Student: The target is a PilZ domain-containing protein from Oceanospirillaceae.

Target sequence: MTESFAITDLSEDSGSSNRRRDARRMAFWTVSFQDLSGKWSRAKTDNVSAGGLQIIADTSFPNGTKLFVRMPLIYREHKKQIEAIVEVRYAVASSVGFKTGLMFTRITDPDREFLRAYSEKEI

Starting nanobody: QVQLQESGGGLVQAGGSLKLSCTASGLSANTDELGWFRQIARKKREFVASIKVSDGSTNYLDSVKGRFIISRDDAKNTLYLQMNSLKPEDTAVYYCAAKLVLRTPRFTLNSIYWGQGTQVTVSS

The predicted pose of the binder on its target:
Amino acid sequence: MTESFAITDLSEDSGSSNRRRDARRMAFWTVSFQDLSGKWSRAKTDNVSAGGLQIIADTSFPNGTKLFVRMPLIYREHKKQIEAIVEVRYAVASSVGFKTGLMFTRITDPDREFLRAYSEKEI
Amino acid sequence: QVQLQESGGGLVQAGGSLKLSCTASGLSANTDELGWFRQIARKKREFVASIKVSDGSTNYLDSVKGRFIISRDDAKNTLYLQMNSLKPEDTAVYYCAAKLVLRTPRFTLNSIYWGQGTQVTVSS
Repeated sequence: MTESFAITDLSEDSGSSNRRRDARRMAFWTVSFQDLSGKWSRAKTDNVSAGGLQIIADTSFPNGTKLFVRMPLIYREHKKQIEAIVEVRYAVASSVGFKTGLMFTRITDPDREFLRAYSEKEI
Repeated sequence: QVQLQESGGGLVQAGGSLKLSCTASGLSANTDELGWFRQIARKKREFVASIKVSDGSTNYLDSVKGRFIISRDDAKNTLYLQMNSLKPEDTAVYYCAAKLVLRTPRFTLNSIYWGQGTQVTVSS
């Protein structure tokens, strides 16, 4: 449930940033993502961590853009659909598209734990 | 891409009236609420008035109730703020705002989009 404008506090939010502390592991998973217009797009990840994903996107997104992501995967005995809200931290042009850094702002504890265990090579 | 453009600001004497307009483009079915905020120099932006897209219900800052009327024209994608009985303390930059909300079974994604602001100055 979203807050009404009447009760919205516009104070600056300086929430913590998880930039380079989490281990990252290569993962070439299909991710679908949706912006606030409701439009779906697809990309592949190239690495993941407990704190975020890097994807290769066809277009660049401004830093701060919020997206809903859905990532179905099968990895060994694990069959999951990981869902999260992410924020774009960077988008850098490359020969394969835009390398786009996404930080999780909302993700369930089980999904975060799966990504942590994967990225630390425990699974 | 959501874009909001305010107009109608200006200089007006206390007791006078002014009508602000905000034209919007890029709004979608996910638009939840439209509203007006204002910012007095060196203070945080404060809520003034809003209207819910789903049912047209309105809400107002207590100090403007009975003096300000929010309305919208869906055919023109335009939000209005009729400001009556203006006081010097209403002097501020007025901003149009749109909250878009995407709900999924597990998460709600939302964001507020802002216009560039229009100055309202109320002289005594």

Tutor: All structures and binding effects here are computed predictions, not measurements.

Student: With each chain numbered sequentially, does the binder mutant p.Arg103Ser retain, exceed or fall short of the starting design's binding?

Tutor: It is predicted to retain it. Arg103 in CDR3 only grazes target Thr2, and serine has no steady contact, so this arginine seems to contribute little. The starting nanobody remains the working design.

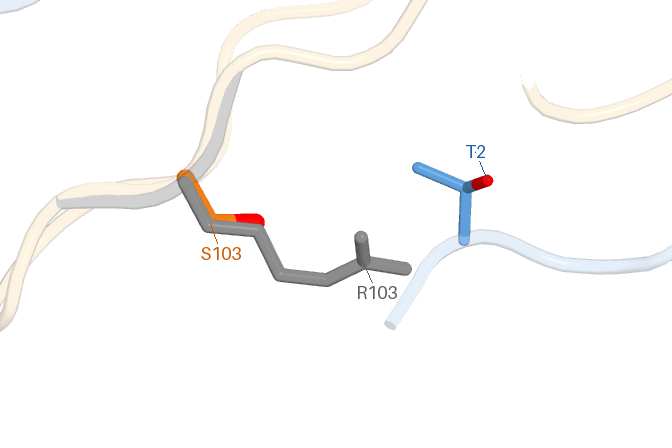
p.Arg103Ser is shown with the old side chain gray, the new one orange and target Thr2 blue. The close-ups each come from a single predicted structure, whose polar contacts are dashed; a bond that most other predictions lack is treated as absent in the text.

Student: Does p.Ser111Ile bind more tightly than the working design?

Tutor: No, less tightly in the prediction, so it is dropped. Ser111 in CDR3 brushes target Leu36, while the mutant cannot be placed reliably. A branched, hydrophobic side chain may be unsuitable here.

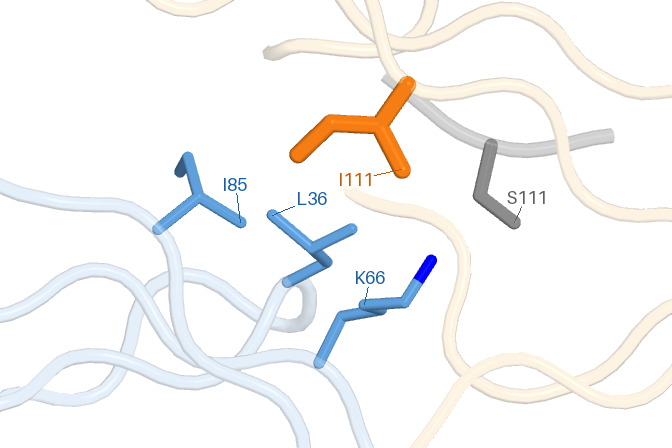
p.Ser111Ile appears with target Leu36, Lys66 and Ile85.

Student: Which way does affinity move with p.Asp32Thr/p.Ala97Glu/p.Thr108Ser/p.Leu109Asn?

Tutor: Downward, as modelled. Binder Ala97 originally rests on target Phe5, and binder Leu109 sits among target Leu36, Lys66, Leu67 and Ile85. Polar replacements plausibly spoil this hydrophobic packing, but the new pose is uncertain and no mutation is isolated. None is kept.

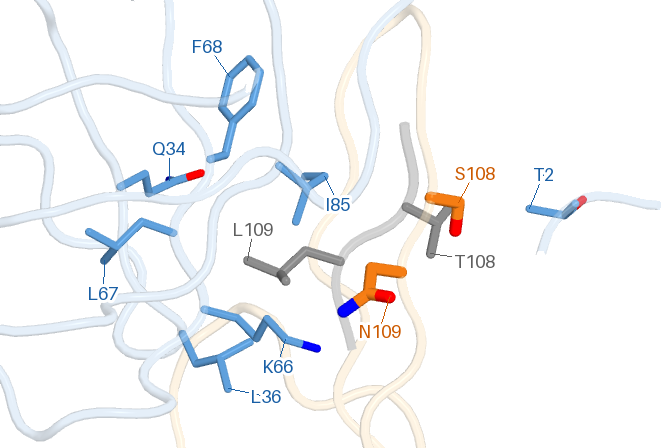
p.Leu109Asn/p.Thr108Ser appears with target Thr2, Leu36, Leu67 and Ile85.

Student: True or false: p.Glu33Asp/p.Phe107Ser/p.Leu109Ile/p.Tyr113Phe changes binding very little.

Tutor: False; predicted binding deteriorates, and the working design stands. Binder Phe107 lies against target Phe68, Glu83, Ala84, Ile85 and Arg106, a patch serine could hardly cover. Shortening Glu33 in CDR1 might also disrupt its hydrogen bonds to target Ser4 and the Phe5 backbone. Without a dependable mutant structure, both ideas remain inferences.

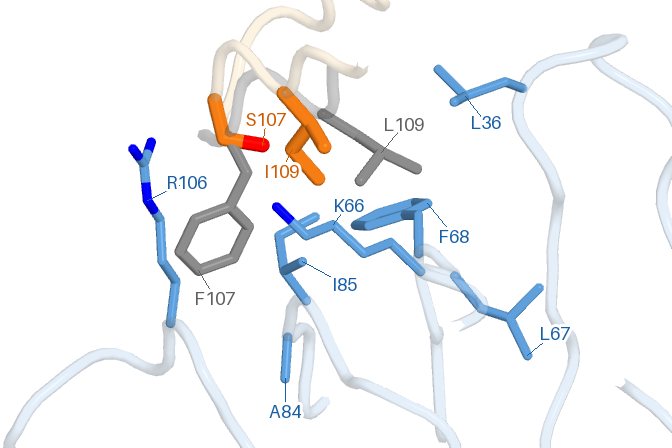
p.Leu109Ile/p.Phe107Ser is overlaid on the earlier pose beside target Leu36, Phe68 and Ile85.

Student: How does p.Leu34Tyr/p.Leu100Phe/p.Thr108Val/p.Ser111Asn fare?

Tutor: It is predicted to fare worse and is set aside. Binder Leu100 originally leans on target Leu36, while the other three positions make only glancing contacts. The larger aromatic rings may crowd their surroundings, though the mutant's placement is too uncertain to tell.

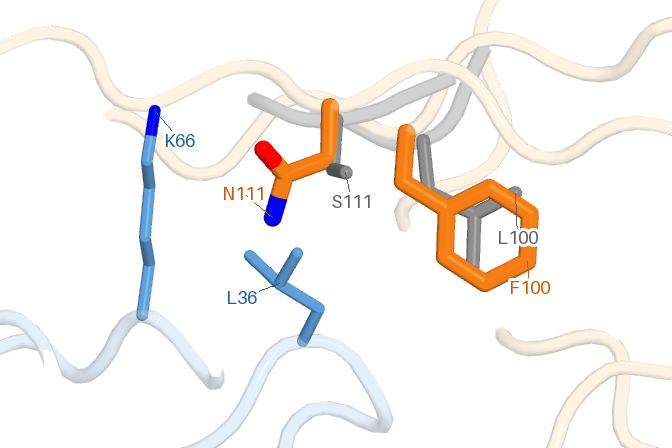
p.Leu100Phe/p.Ser111Asn appears with target Leu36 and Lys66.

Student: Does p.Asn59Asp/p.Leu100Tyr/p.Thr104Ile/p.Tyr113Phe retain, exceed or fall short of the working design's binding?

Tutor: It is expected to fall short and is not adopted. Beforehand, Asn59 in CDR2 meets target Ala6, binder Thr104 meets target Phe68, and binder Leu100 and Tyr113 share target Leu36. Disturbing that shared packing could be costly, but no trustworthy pose shows the new contacts.

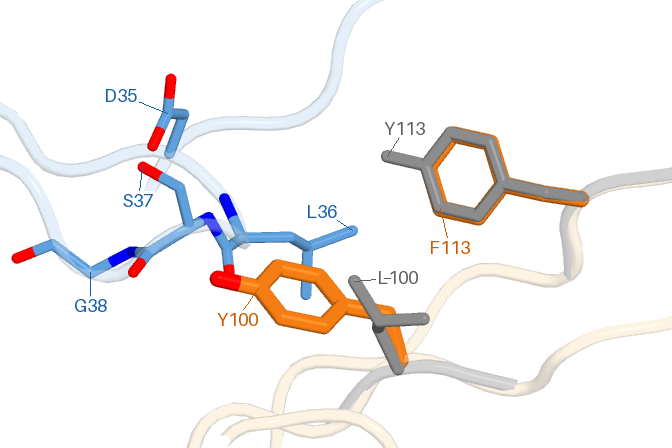
p.Leu100Tyr/p.Tyr113Phe is overlaid on the earlier pose beside target Asp35, Leu36 and Ser37.

Student: Does p.Leu100Tyr/p.Leu102Tyr/p.Asn110Asp/p.Tyr113Phe bind more tightly?

Tutor: No, less tightly by prediction, so nothing carries forward. The same two partners of target Leu36 change, along with binder Leu102 on target Gln34 and binder Asn110 on target Thr2. Tyrosines may fit the leucine sites poorly, although the new arrangement is unresolved.

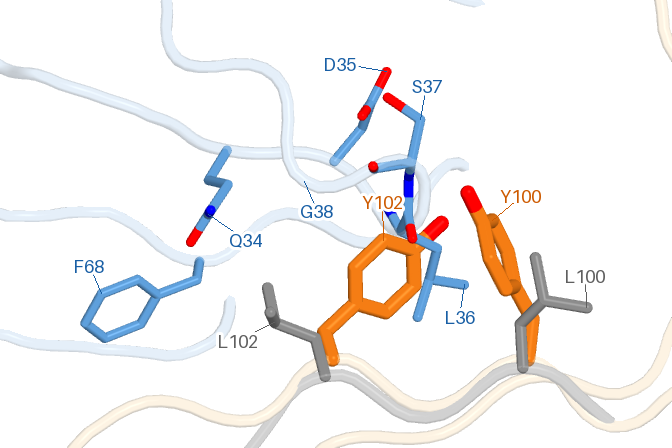
p.Leu102Tyr/p.Leu100Tyr is overlaid on the earlier pose beside target Gln34, Leu36 and Phe68.

Student: Which direction does affinity take with p.Thr104Asp/p.Arg106Tyr/p.Thr108Arg/p.Leu109Arg?

Tutor: Computed affinity moves downward, and the mutant is discarded. In the working design, Thr104 contacts target Phe68, binder Arg106 contacts target Thr108, and binder Leu109 nestles by target Leu67 and Ile85. Charges at binder positions 104 and 109 would probably be costly to bury, but no clear pose emerges to confirm that.

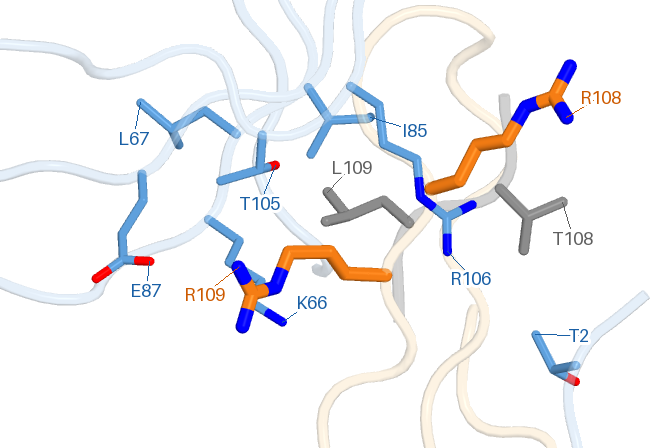
p.Leu109Arg/p.Thr108Arg is overlaid on the earlier pose beside target Lys66, Ile85 and Arg106.

Student: True or false: p.Ser111Asp changes binding very little.

Tutor: False; predicted binding improves. Where serine only skims target Leu36, aspartate settles against target Lys66, and the backbone of binder Asn110 gains a hydrogen bond to that lysine. Attraction between opposite charges is a likely contributor. This becomes the working design.

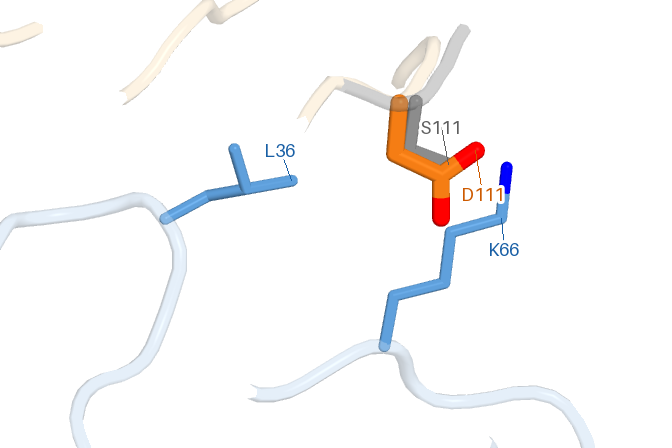
p.Ser111Asp appears with target Leu36 and Lys66.

Student: Briefly, how does p.Asn30Asp/p.Gly35Ser/p.Leu100Tyr/p.Leu109Thr fare against that design?

Tutor: It fares far worse in the prediction and is dropped. Asn30 in CDR1 originally hydrogen-bonds to the backbone of target Leu36, a residue that binder Leu100 and Leu109 also touch. Aspartate lacks asparagine's donor group, and threonine offers less hydrophobic surface than leucine. Either could matter, but the mutant has no reliable pose.

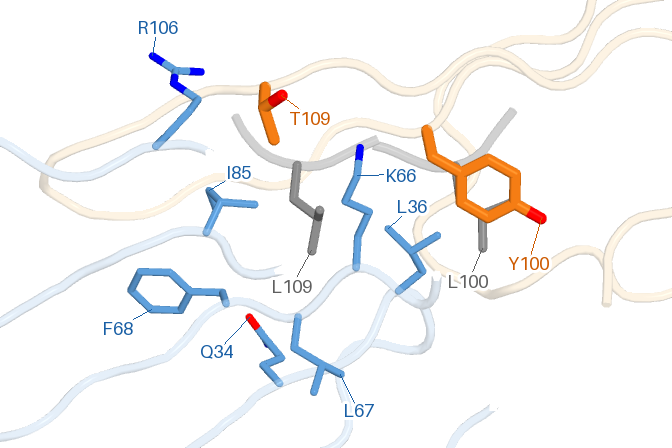
p.Leu109Thr/p.Leu100Tyr appears with target Leu36, Lys66, Leu67 and Ile85.

Student: Does p.Ala98Glu/p.Leu100Asp/p.Leu102Met/p.Asp111Gly retain, exceed or fall short of the working design's binding?

Tutor: It is predicted to fall far short and is not kept. Glycine removes the side chain meeting target Lys66, and binder Asp100 puts a charge where leucine meets target Leu36. Both are plausible penalties, though the resulting contacts are uncertain.

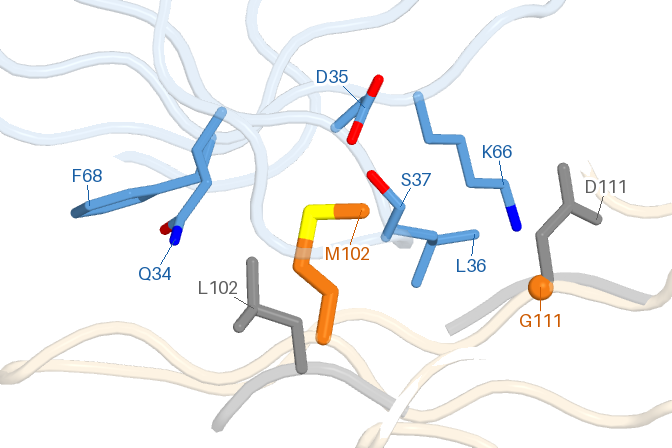
p.Leu102Met/p.Asp111Gly is overlaid on the earlier pose beside target Gln34, Leu36 and Lys66.

Student: Does p.Leu102Arg alone bind more tightly?

Tutor: No, far less tightly as modelled, so the working design is unchanged. Binder Leu102 rests against target Gln34, whereas the mutant with the longer, charged arginine cannot be positioned with confidence. The contacts do not explain so large a drop.

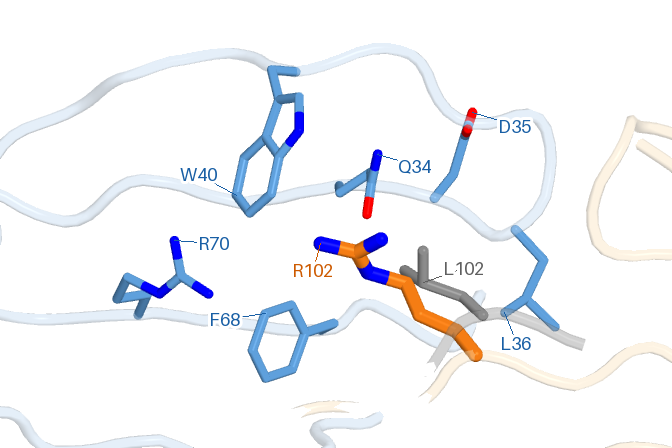
p.Leu102Arg appears with target Gln34, Trp40, Phe68 and Arg70.

Student: Which way does affinity move with p.Leu102Arg/p.Thr104Val/p.Pro105Ser/p.Asp111Gln?

Tutor: Predicted affinity moves sharply upward, making this the working design. Binder Ser105 touches target Phe68 and hydrogen-bonds to target Glu83, where proline has no lasting contact. Binder Val104 keeps threonine's place on Phe68. Binder Gln111 trades aspartate's packing on target Lys66 for contact with target Leu36 and hydrogen bonds to the target backbone at Gly64 and Lys66.

Binder Arg102 lies by target Leu36 and Gly38 instead of Gln34, binder Leu109 adds target Asp35, and binder Asn110 loses its backbone bond to Lys66. Since the arginine is harmful alone, its companions presumably compensate for it or accommodate it, perhaps through the new hydrogen bonds. None can be credited individually.

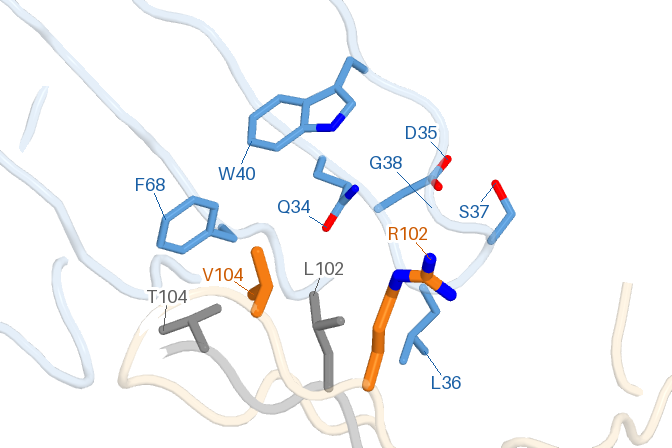
p.Leu102Arg/p.Thr104Val appears with target Gln34, Leu36, Gly38 and Phe68.

Student: True or false: p.Asp32Asn/p.Arg102Leu/p.Thr108Val/p.Asn110Glu changes binding very little.

Tutor: False; modelled binding improves, and all four carry forward. Binder Leu102 returns to target Gln34, and binder Gln111 gains packing against target Lys66. Binder positions 32 and 108 give up a hydrogen bond and packing, respectively, with target Thr2, and the new Asn32, Val108 and Glu110 only brush the target. A benefit from restoring leucine would fit the single arginine mutant, but it is not isolated here.

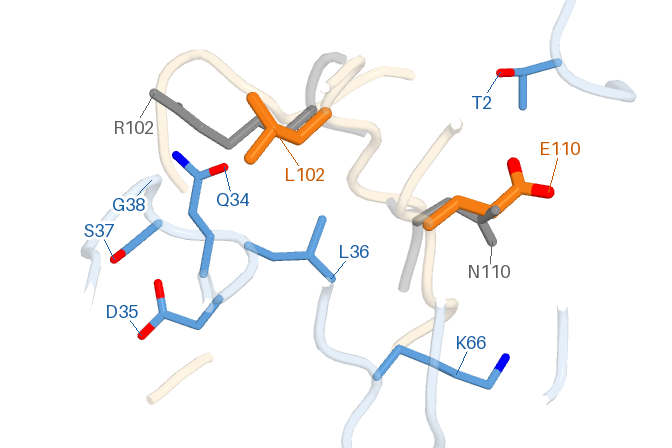
p.Arg102Leu/p.Asn110Glu appears with target Thr2, Gln34, Leu36 and Lys66.

Student: How, in short, does p.Asn30Arg/p.Leu34Phe/p.Leu102Phe/p.Leu109Phe fare?

Tutor: It is predicted to fare far worse and is set aside. Binder Arg30 lacks asparagine's bond to the target Leu36 backbone, binder Phe102 shifts from target Gln34 to Leu36, and binder Phe109 loses target Asp35 and Leu67. Binder position 34 still just grazes target Phe5.

Elsewhere, binder Arg45, Leu100 and Gln111 lose packing. Binder Glu110 gains contact with target Thr2 and hydrogen bonds to target Glu3 and Lys66, apparently too little to compensate. The added bulk may distort the overall fit.

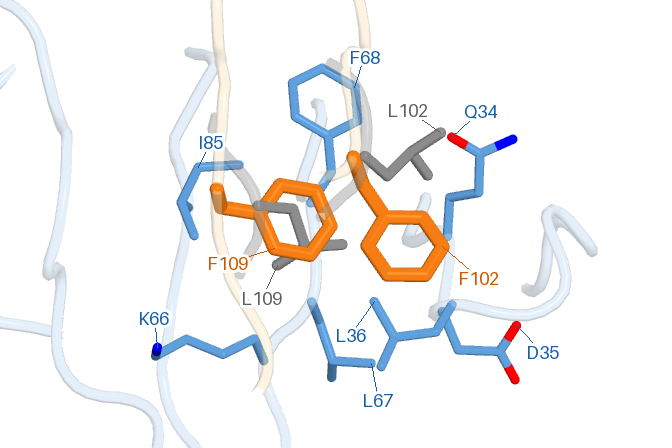
p.Leu109Phe/p.Leu102Phe appears with target Gln34, Asp35, Leu36 and Leu67.

Student: Which design comes out best overall?

Tutor: The one carrying p.Asp32Asn/p.Thr104Val/p.Pro105Ser/p.Thr108Val/p.Asn110Glu/p.Ser111Gln relative to the start. Its predicted binding is far better than the starting nanobody's, and its interface is confidently modelled.

Final sequence: QVQLQESGGGLVQAGGSLKLSCTASGLSANTNELGWFRQIARKKREFVASIKVSDGSTNYLDSVKGRFIISRDDAKNTLYLQMNSLKPEDTAVYYCAAKLVLRVSRFVLEQIYWGQGTQVTVSS

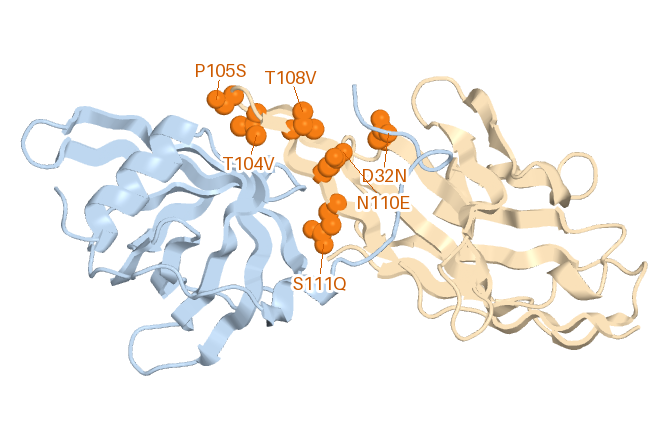
The final complex shows the target in pale blue and the binder in pale orange, with side chains that differ from the start as orange spheres.

Student: What does this target want from a binder?

Tutor: The predictions favor hydrophobic packing from CDR3 on the target's strands: Phe107 against target Phe68 and Ile85, Leu109 among target Leu36, Leu67 and Ile85, Leu100 and Tyr113 on target Leu36, Leu102 on target Gln34, and a compact Val104 by target Trp40 and Phe68.

They also favor polar binder side chains placed for hydrogen bonds: Ser105 to target Glu83, Gln111 to the target backbone at Gly64 and Lys66, and Asn30 to that at Leu36. The target's N-terminal loop, especially Phe5 and Leu10, stays cradled by framework Phe37, Phe47 and Trp114, with binder Glu33 and Lys99 bonding to its backbone, although no mutant tests those aromatics.

The predictions argue against isoleucine at binder position 111 and against arginine introduced alone at 102. More tentatively, since these mutations come in groups, they disfavor shrinking Phe107 or replacing Leu100 and Leu109 with aromatic, polar or charged residues.